Interviewer: The target is a DUF6673 family protein from Eubacteriales: MAIIKINEVEFEYNALDAAAVEKTETAMDKVIAEASEIKADKSLKLSQAIRAICGTVFECFNALFGEGTDKKVFGESCDMGKALDAFGQLTNQIKTANAGIEVESIVQKYMPNRQQRRAGKK

The starting binder is a nanobody, numbered sequentially: QVQLVESGGGLVQSGDSLRLSCTASGRSISGFRLGWYRQAPGKRRELVADINFLGKTDYADSVKGRFTISRDNTKDTVYLQMNSLKPEDTAVYYCNAFSLSRLRNYWGKGTQVTVSS

Predicted structure:
């Protein structure tokens, strides 16, 4: 269980919980796809691009941590610099939490395999 | 499956510049957070520079103003431009890629940078 802290707001993230990880994977896929579409859309005015990027980030936070999370983290602000900074903090802290998760190592700790038990008898 | 190959390391003198490259194969890097880490003998591996999937950069204090990270998604390559090199920059430099889609970290084998006085 990791604590993610963004702009004085704290969230719990369980990198070993399949539902939490799946929500995170889905939210990240959506941000990547939508941000790419916004970057490619040359018809947008700057204010439209700013609102769209912010909206993508706001929806990511709400999908991960519940409805209303964007208001807690960002208030009424629609500032692309702040939104992208918060997203960068989020992804960095998820990266750090997941860096300690190696499925094979964790399974071996709780359920050692046959070869590992035989090596220990040497 | 992502494979990372670093290049551009070598032996240089203090004040010189080097450019490191890291090319990914197996997957497009467009959805990756990319970074350069370094490890000097007897020290822990430390972050040098990081770039998110939209191109926002972050740097260790010790390299700010001297090093520049960049990415070229069309070539699946991340770069580290190292200017005004100092002997304390001597380390093995590792490329890191974190897939946002798979939540997995990938590492290169590293490239040696040695800066003589």
């Amino acid at each position: 269980m990791a604590i993610i802290k963004i702009n004085e707001v704290e969230f719990e993230y369980n990198a070993l919980d399949a539902a939490a990880v799946e929500k995170t994977e889905t939210a990240m896929d959506k941000v990547i796809a939508e941000a790419s579409e916004i970057k490619a859309d040359k018809s947008l005015k700057l204010s439209q691009a700013i609102r769209a990027i912010c909206g993508t980030v706001f929806e990511c936070f709400n999908a991960l941590f519940g409805e209303g999370t964007d208001k807690k983290v960002f208030g009424e602000s629609c500032d692309m610099g702040k939104a992208l900074d918060a997203f960068g903090q989020l992804t960095n802290q998820i990266k750090t939490a997941n860096a300690g998760i190696e499925v094979e190592s964790i399974v071996q700790k709780y359920m050692p395999n046959r070869q590992q038990r035989r090596a220990g008898k040497k | 499956q992502v494979q990372l190959v670093e290049s551009g390391g070598g032996l240089v003198q203090s004040g010189d510049s080097l450019r490191l490259s890291c090319t990914a194969s197996g997957r497009s890097i467009s959805g990756f957070r990319l970074g350069w880490y370094r490890q000097a003998p007897g020290k822990r591996r430390e972050l040098v520079a990081d770039i998110n999937f939209l191109g926002k950069t972050d740097y260790a204090d010790s390299v700010k103003g001297r090093f520049t990270i960049s990415r070229d998604n069309t070539k699946d390559t991340v770069y580290l431009q190292m200017n005004s090199l100092k002997p304390e920059d001597t380390a093995v430099y590792y490329c890191n890629a974190f897939s946002l889609s798979r939540l997995r970290n990938y590492w290169g084998k590293g490239t040696q940078v040695t800066v003589s006085s």

How does it sit?

Designer: Against the target's helices. Binder F53 and L54 in CDR2 cover a hydrophobic patch including target I32, L84 and F87. CDR3 stretches from target T24 to K95, and R33 in CDR1 hydrogen-bonds to target G88 and T91. All structures and binding effects here are model predictions, and experiments might disagree.

Interviewer: Does the first step, R102K/L103I/N105D, make the association less stable?

Designer: Yes, far less stable in the prediction. In CDR3, R102 grazed target E25, L103 lay against T24 and E25, and N105 against K95. The variant has no reliable pose, so the cause is unclear.

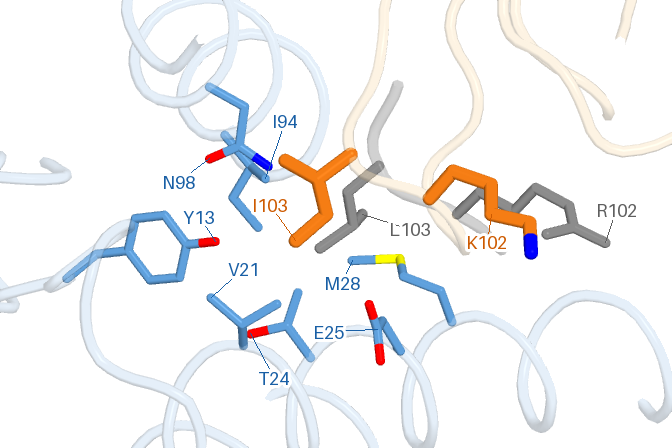
L103I and R102K overlaid on the earlier pose near target T24 and E25, with old side chains gray, new ones orange and target residues blue. These views use one predicted model apiece and draw its polar contacts as dashes; the text follows the consensus of the predictions, so the two can differ.

Interviewer: Which binds more strongly, G31Y/L100S/S101F or the starting design?

Designer: The starting design is predicted to be far stronger. Binder L100 nestled against target I32 and T91, S101 hydrogen-bonded to D29, and CDR1's G31 brushed I32. No trustworthy pose remains, perhaps because CDR3 loses both a hydrophobic anchor and a hydroxyl.

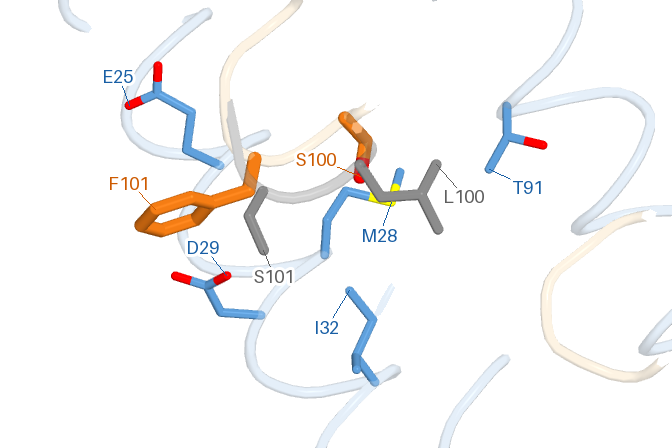
S101F and L100S overlaid on the earlier pose near target D29, I32 and T91.

Interviewer: What is your verdict on R33L?

Designer: Favourable: predicted binding rises greatly, making this the working design. Leucine gives up arginine's hydrogen bonds and only skims target N92 and K95. New contacts don't explain the gain; removing a bulky positive charge near K95 might.

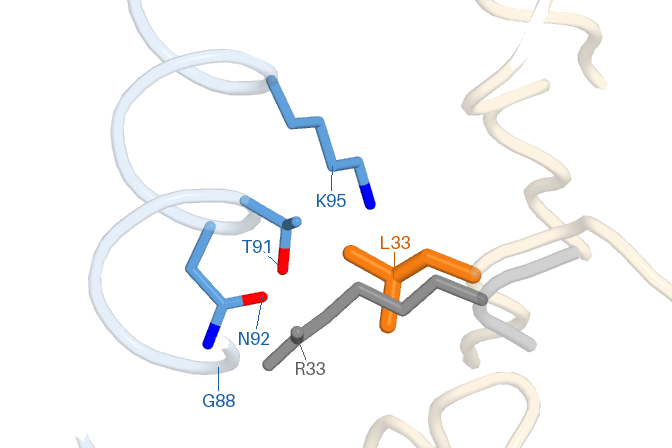
R33L beside target T91, N92 and K95.

Interviewer: How does binding shift, if at all, with F53P/F98W/N105D?

Designer: Sharply downward in the model. Binder F53 covered target I32, A35 and F87, CDR3's F98 leaned on I94 and K95, and N105 on K95. Without a dependable pose, I can't single out one mutation.

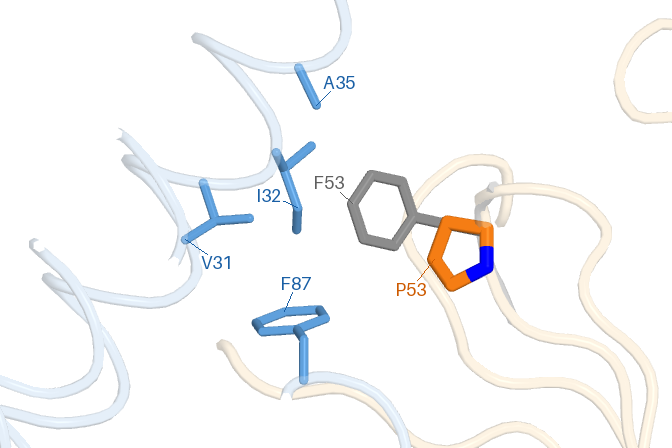
F53P overlaid on the earlier pose near target I32, A35 and F87.

Interviewer: Does F53P/K56H/N105D destabilize the complex?

Designer: No, it is predicted to be more stable and becomes the working design. P53 retains only target I32, but binder L54 now reaches F87. K56 had been scarcely touching target D85; histidine hydrogen-bonds to it and rests against G88. D105 forms a salt bridge with target K95. The mutations shared with the previous step are tolerated here, which casts suspicion on F98W, unless K56H is compensating.

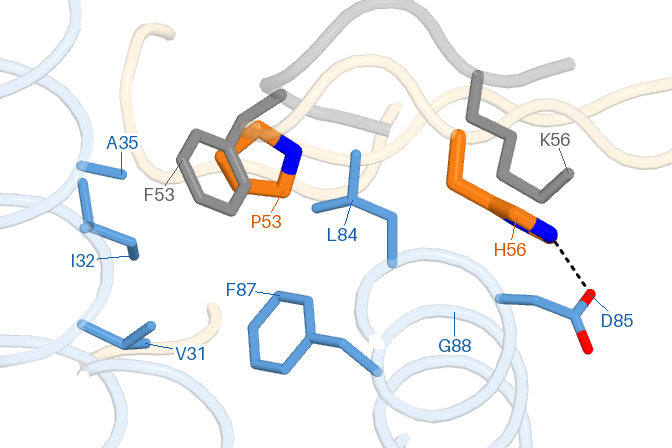
F53P and K56H near target I32, D85 and G88.

Interviewer: How does L33V/N52D/L100F rank against the working design?

Designer: The working design is predicted to bind far more strongly. Binder L33 touched target K95, CDR2's N52 skimmed F87, G88 and T91, and L100 fitted among M28, I32 and T91. Shortening, added charge or crowding could each matter, but the variant cannot be placed reliably.

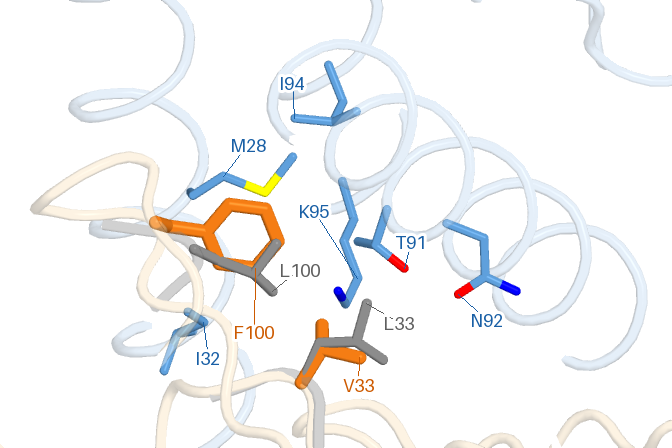
L100F and L33V overlaid on the earlier pose near target M28, T91 and K95.

Interviewer: And your verdict on I29V?

Designer: Neutral: computed binding is flat, so I29 stays. Neither side chain at this CDR1 position makes lasting contact with the target.

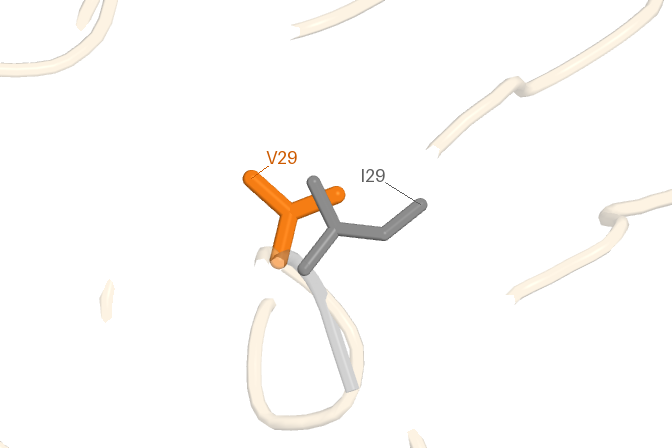
I29V, with no target residue close enough to draw.

Interviewer: Which way, if any, does D58E/S101M/L103I move binding?

Designer: Far downward, the model says, leaving no credible pose. CDR2's D58 grazed target N92, S101 bonded to D29, and L103 spanned V21, T24 and E25. Methionine cannot replace that hydroxyl, and isoleucine branches closer to the backbone than leucine; either might hurt.

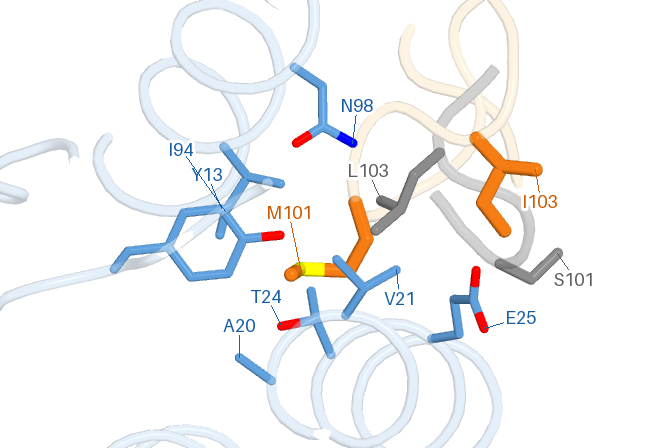
L103I and S101M overlaid on the earlier pose near target V21, T24 and E25.

Interviewer: Does L100F alone loosen the association?

Designer: Yes, predicted stability drops greatly, with no convincing pose. The space among target M28, I32 and T91 apparently suits leucine's shape better than a rigid aromatic ring. This mutation could by itself account for the L33V/N52D/L100F result.

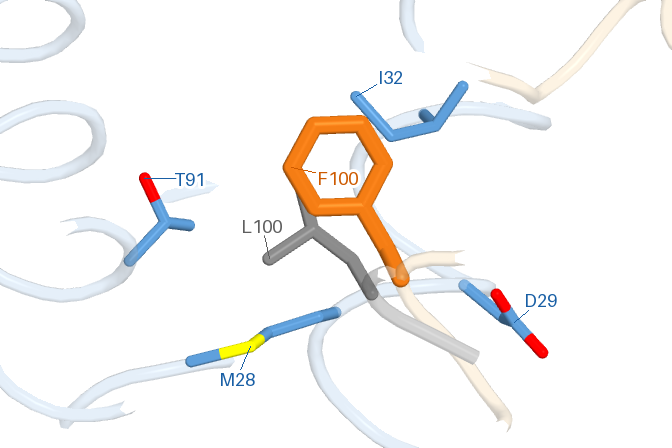
L100F beside target M28, I32 and T91.

Interviewer: Which is stronger, L33Q/S101N/D105L or the working design?

Designer: The variant appears stronger in the prediction and becomes the working design. Q33 exchanges contact with target K95 for hydrogen bonds to T91 and N92. N101 keeps the bond to target D29 and also presses against it. L105 trades the salt bridge for packing along target K95 and A99, plausible because lysine has a long hydrocarbon stem. Binder L100 loses target I32. This step can't apportion the credit.

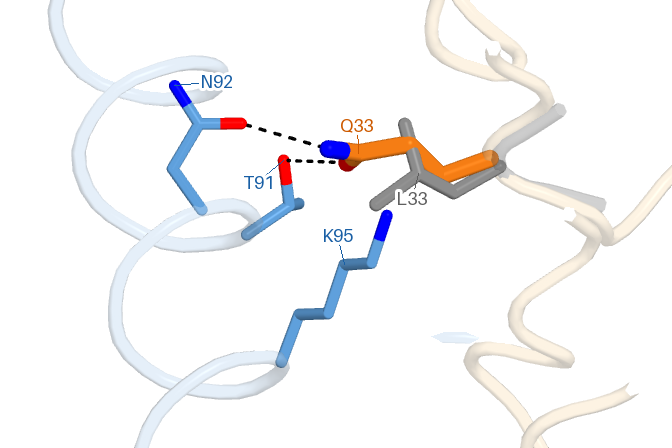
L33Q beside target T91, N92 and K95.

Interviewer: How would you judge N96G/L100I/R104G?

Designer: Unfavourable: modelled binding falls steeply, and the pose becomes uncertain. Binder N96 hydrogen-bonded to target K95, L100 met M28 and T91, and R104 brushed V103. The glycines may slacken CDR3, or isoleucine may fit poorly.

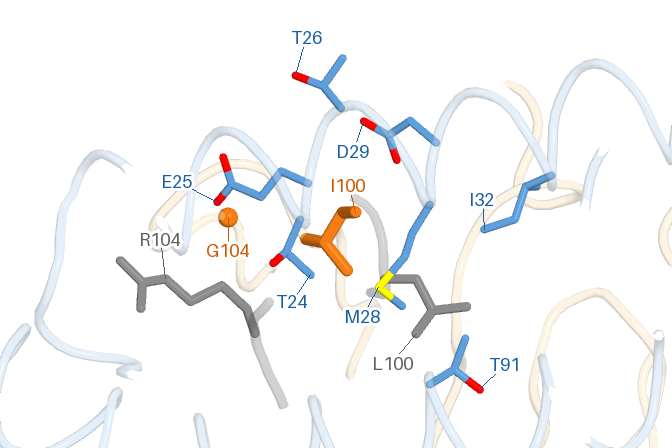
L100I and R104G, with target M28, I32 and T91.

Interviewer: Does binding shift with Q33E/F98W/N101S?

Designer: It is predicted to shift far downward. E33 gains a salt bridge to target K95 but loses the bonds to T91 and N92. W98 keeps target I94 and K95 while exchanging N98 for T91. S101 no longer bonds to target D29, and CDR2 sheds contacts with A35, D85 and F87. The larger ring may unseat the binder, though it isn't tested alone.

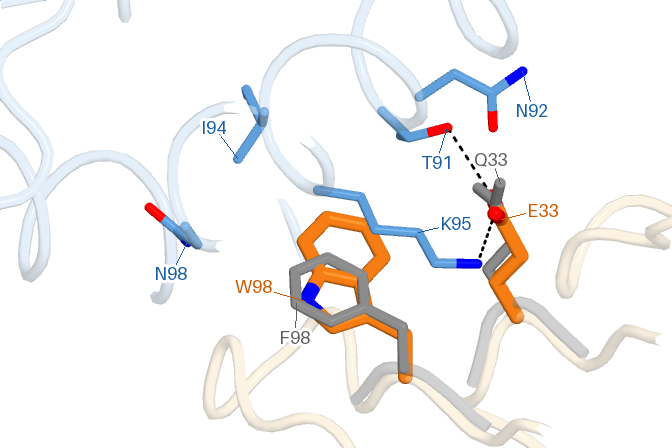
F98W and Q33E near target T91, I94 and K95.

Interviewer: Is the association less stable with P53F/H56M/N101S?

Designer: Yes, the model makes it less stable. F53 regains target A35 and F87, but binder L54 loses L84 and F87. M56 moves from target D85 and G88 to L84, while S101 keeps only the hydrogen bond to D29. CDR3 adds contacts with target I32 and N98, so the rearranged CDR2 is a plausible, unproven cause.

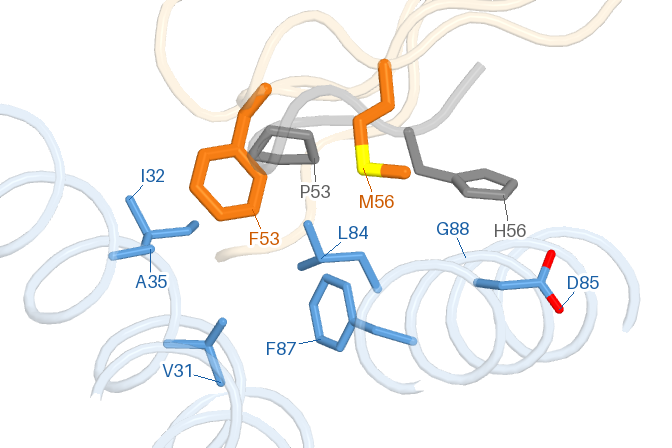
P53F and H56M near target I32, L84, D85 and F87.

Interviewer: How does S30R/L54F/L103R compare with the working design?

Designer: The working design is expected to bind far more strongly, and the variant finds no reliable pose. CDR1's S30 skimmed target I32, L54 sat among A35, L84 and F87, and L103 covered V21, T24 and E25. Extra bulk or charge may disrupt either leucine's fit.

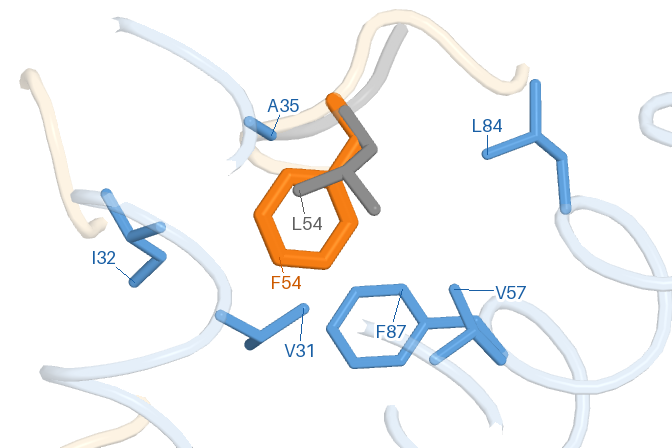
L54F overlaid on the earlier pose near target A35, L84 and F87.

Interviewer: What verdict does N96T get?

Designer: Neutral: predicted binding holds level, so N96 stays. Threonine loses the hydrogen bond to target K95. Meanwhile, binder N52 swaps target F87 for a bond to T91, and L100 recovers I32. The lost bond seems dispensable or offset.

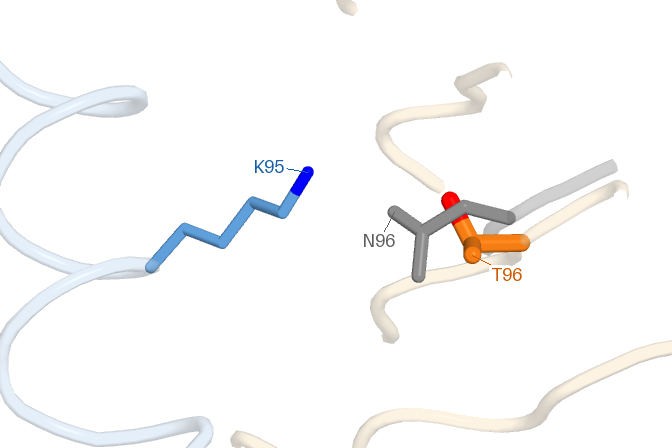
N96T beside target K95.

Interviewer: Does Q33L shift binding?

Designer: Not appreciably in the model, so Q33 stays. Leucine replaces the hydrogen bonds with packing against target T91, N92 and K95. The pose moves: binder L54 gains target V31 and N101 gains M28 and I32, while P53 loses I32 and H56 loses G88. This suggests the earlier L33Q/S101N/D105L gain owed more to its CDR3 mutations.

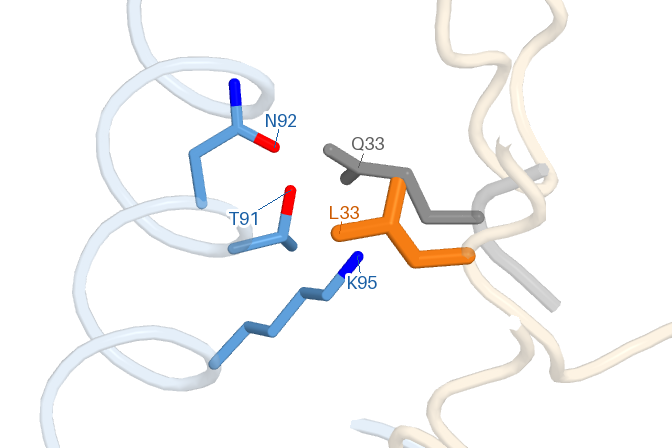
Q33L beside target T91, N92 and K95.

Interviewer: Which design is best overall?

Designer: The one carrying R33Q/F53P/K56H/S101N/N105L, predicted to bind far better than the start, with a confidently modelled interface: QVQLVESGGGLVQSGDSLRLSCTASGRSISGFQLGWYRQAPGKRRELVADINPLGHTDYADSVKGRFTISRDNTKDTVYLQMNSLKPEDTAVYYCNAFSLNRLRLYWGKGTQVTVSS

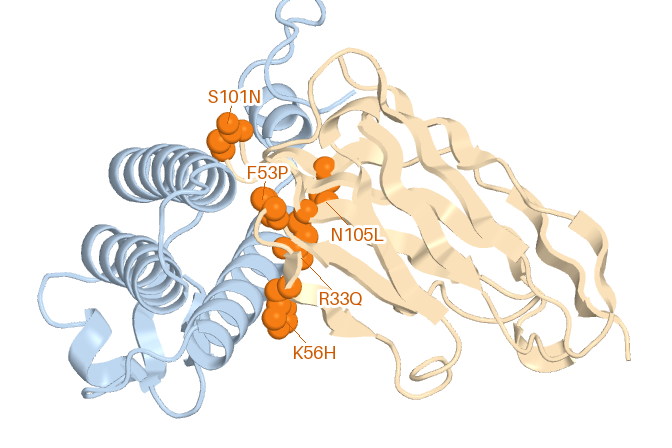
The final complex, with the target pale blue, the binder pale orange and side chains differing from the start as orange spheres.

Interviewer: What does this target want from a binder?

Designer: The predictions favour well-fitted hydrophobic side chains: binder L54 against target A35, L84 and F87; L100 against M28 and T91; and L103 against V21, T24 and E25. Binder F98 and L105 pack along target K95, which also hydrogen-bonds to framework Y37 and CDR3's N96, though threonine serves equally at 96.

They also favour an uncharged glutamine or leucine at binder position 33 and a small hydrogen-bond donor at 101, facing target D29. Binder P53 and H56 do well together, beside target I32 and D85.

The clearest things to avoid are arginine at 33 and phenylalanine at 100. Tryptophan at 98 and replacements for L54 or L103 also look risky, though they appear only alongside other mutations.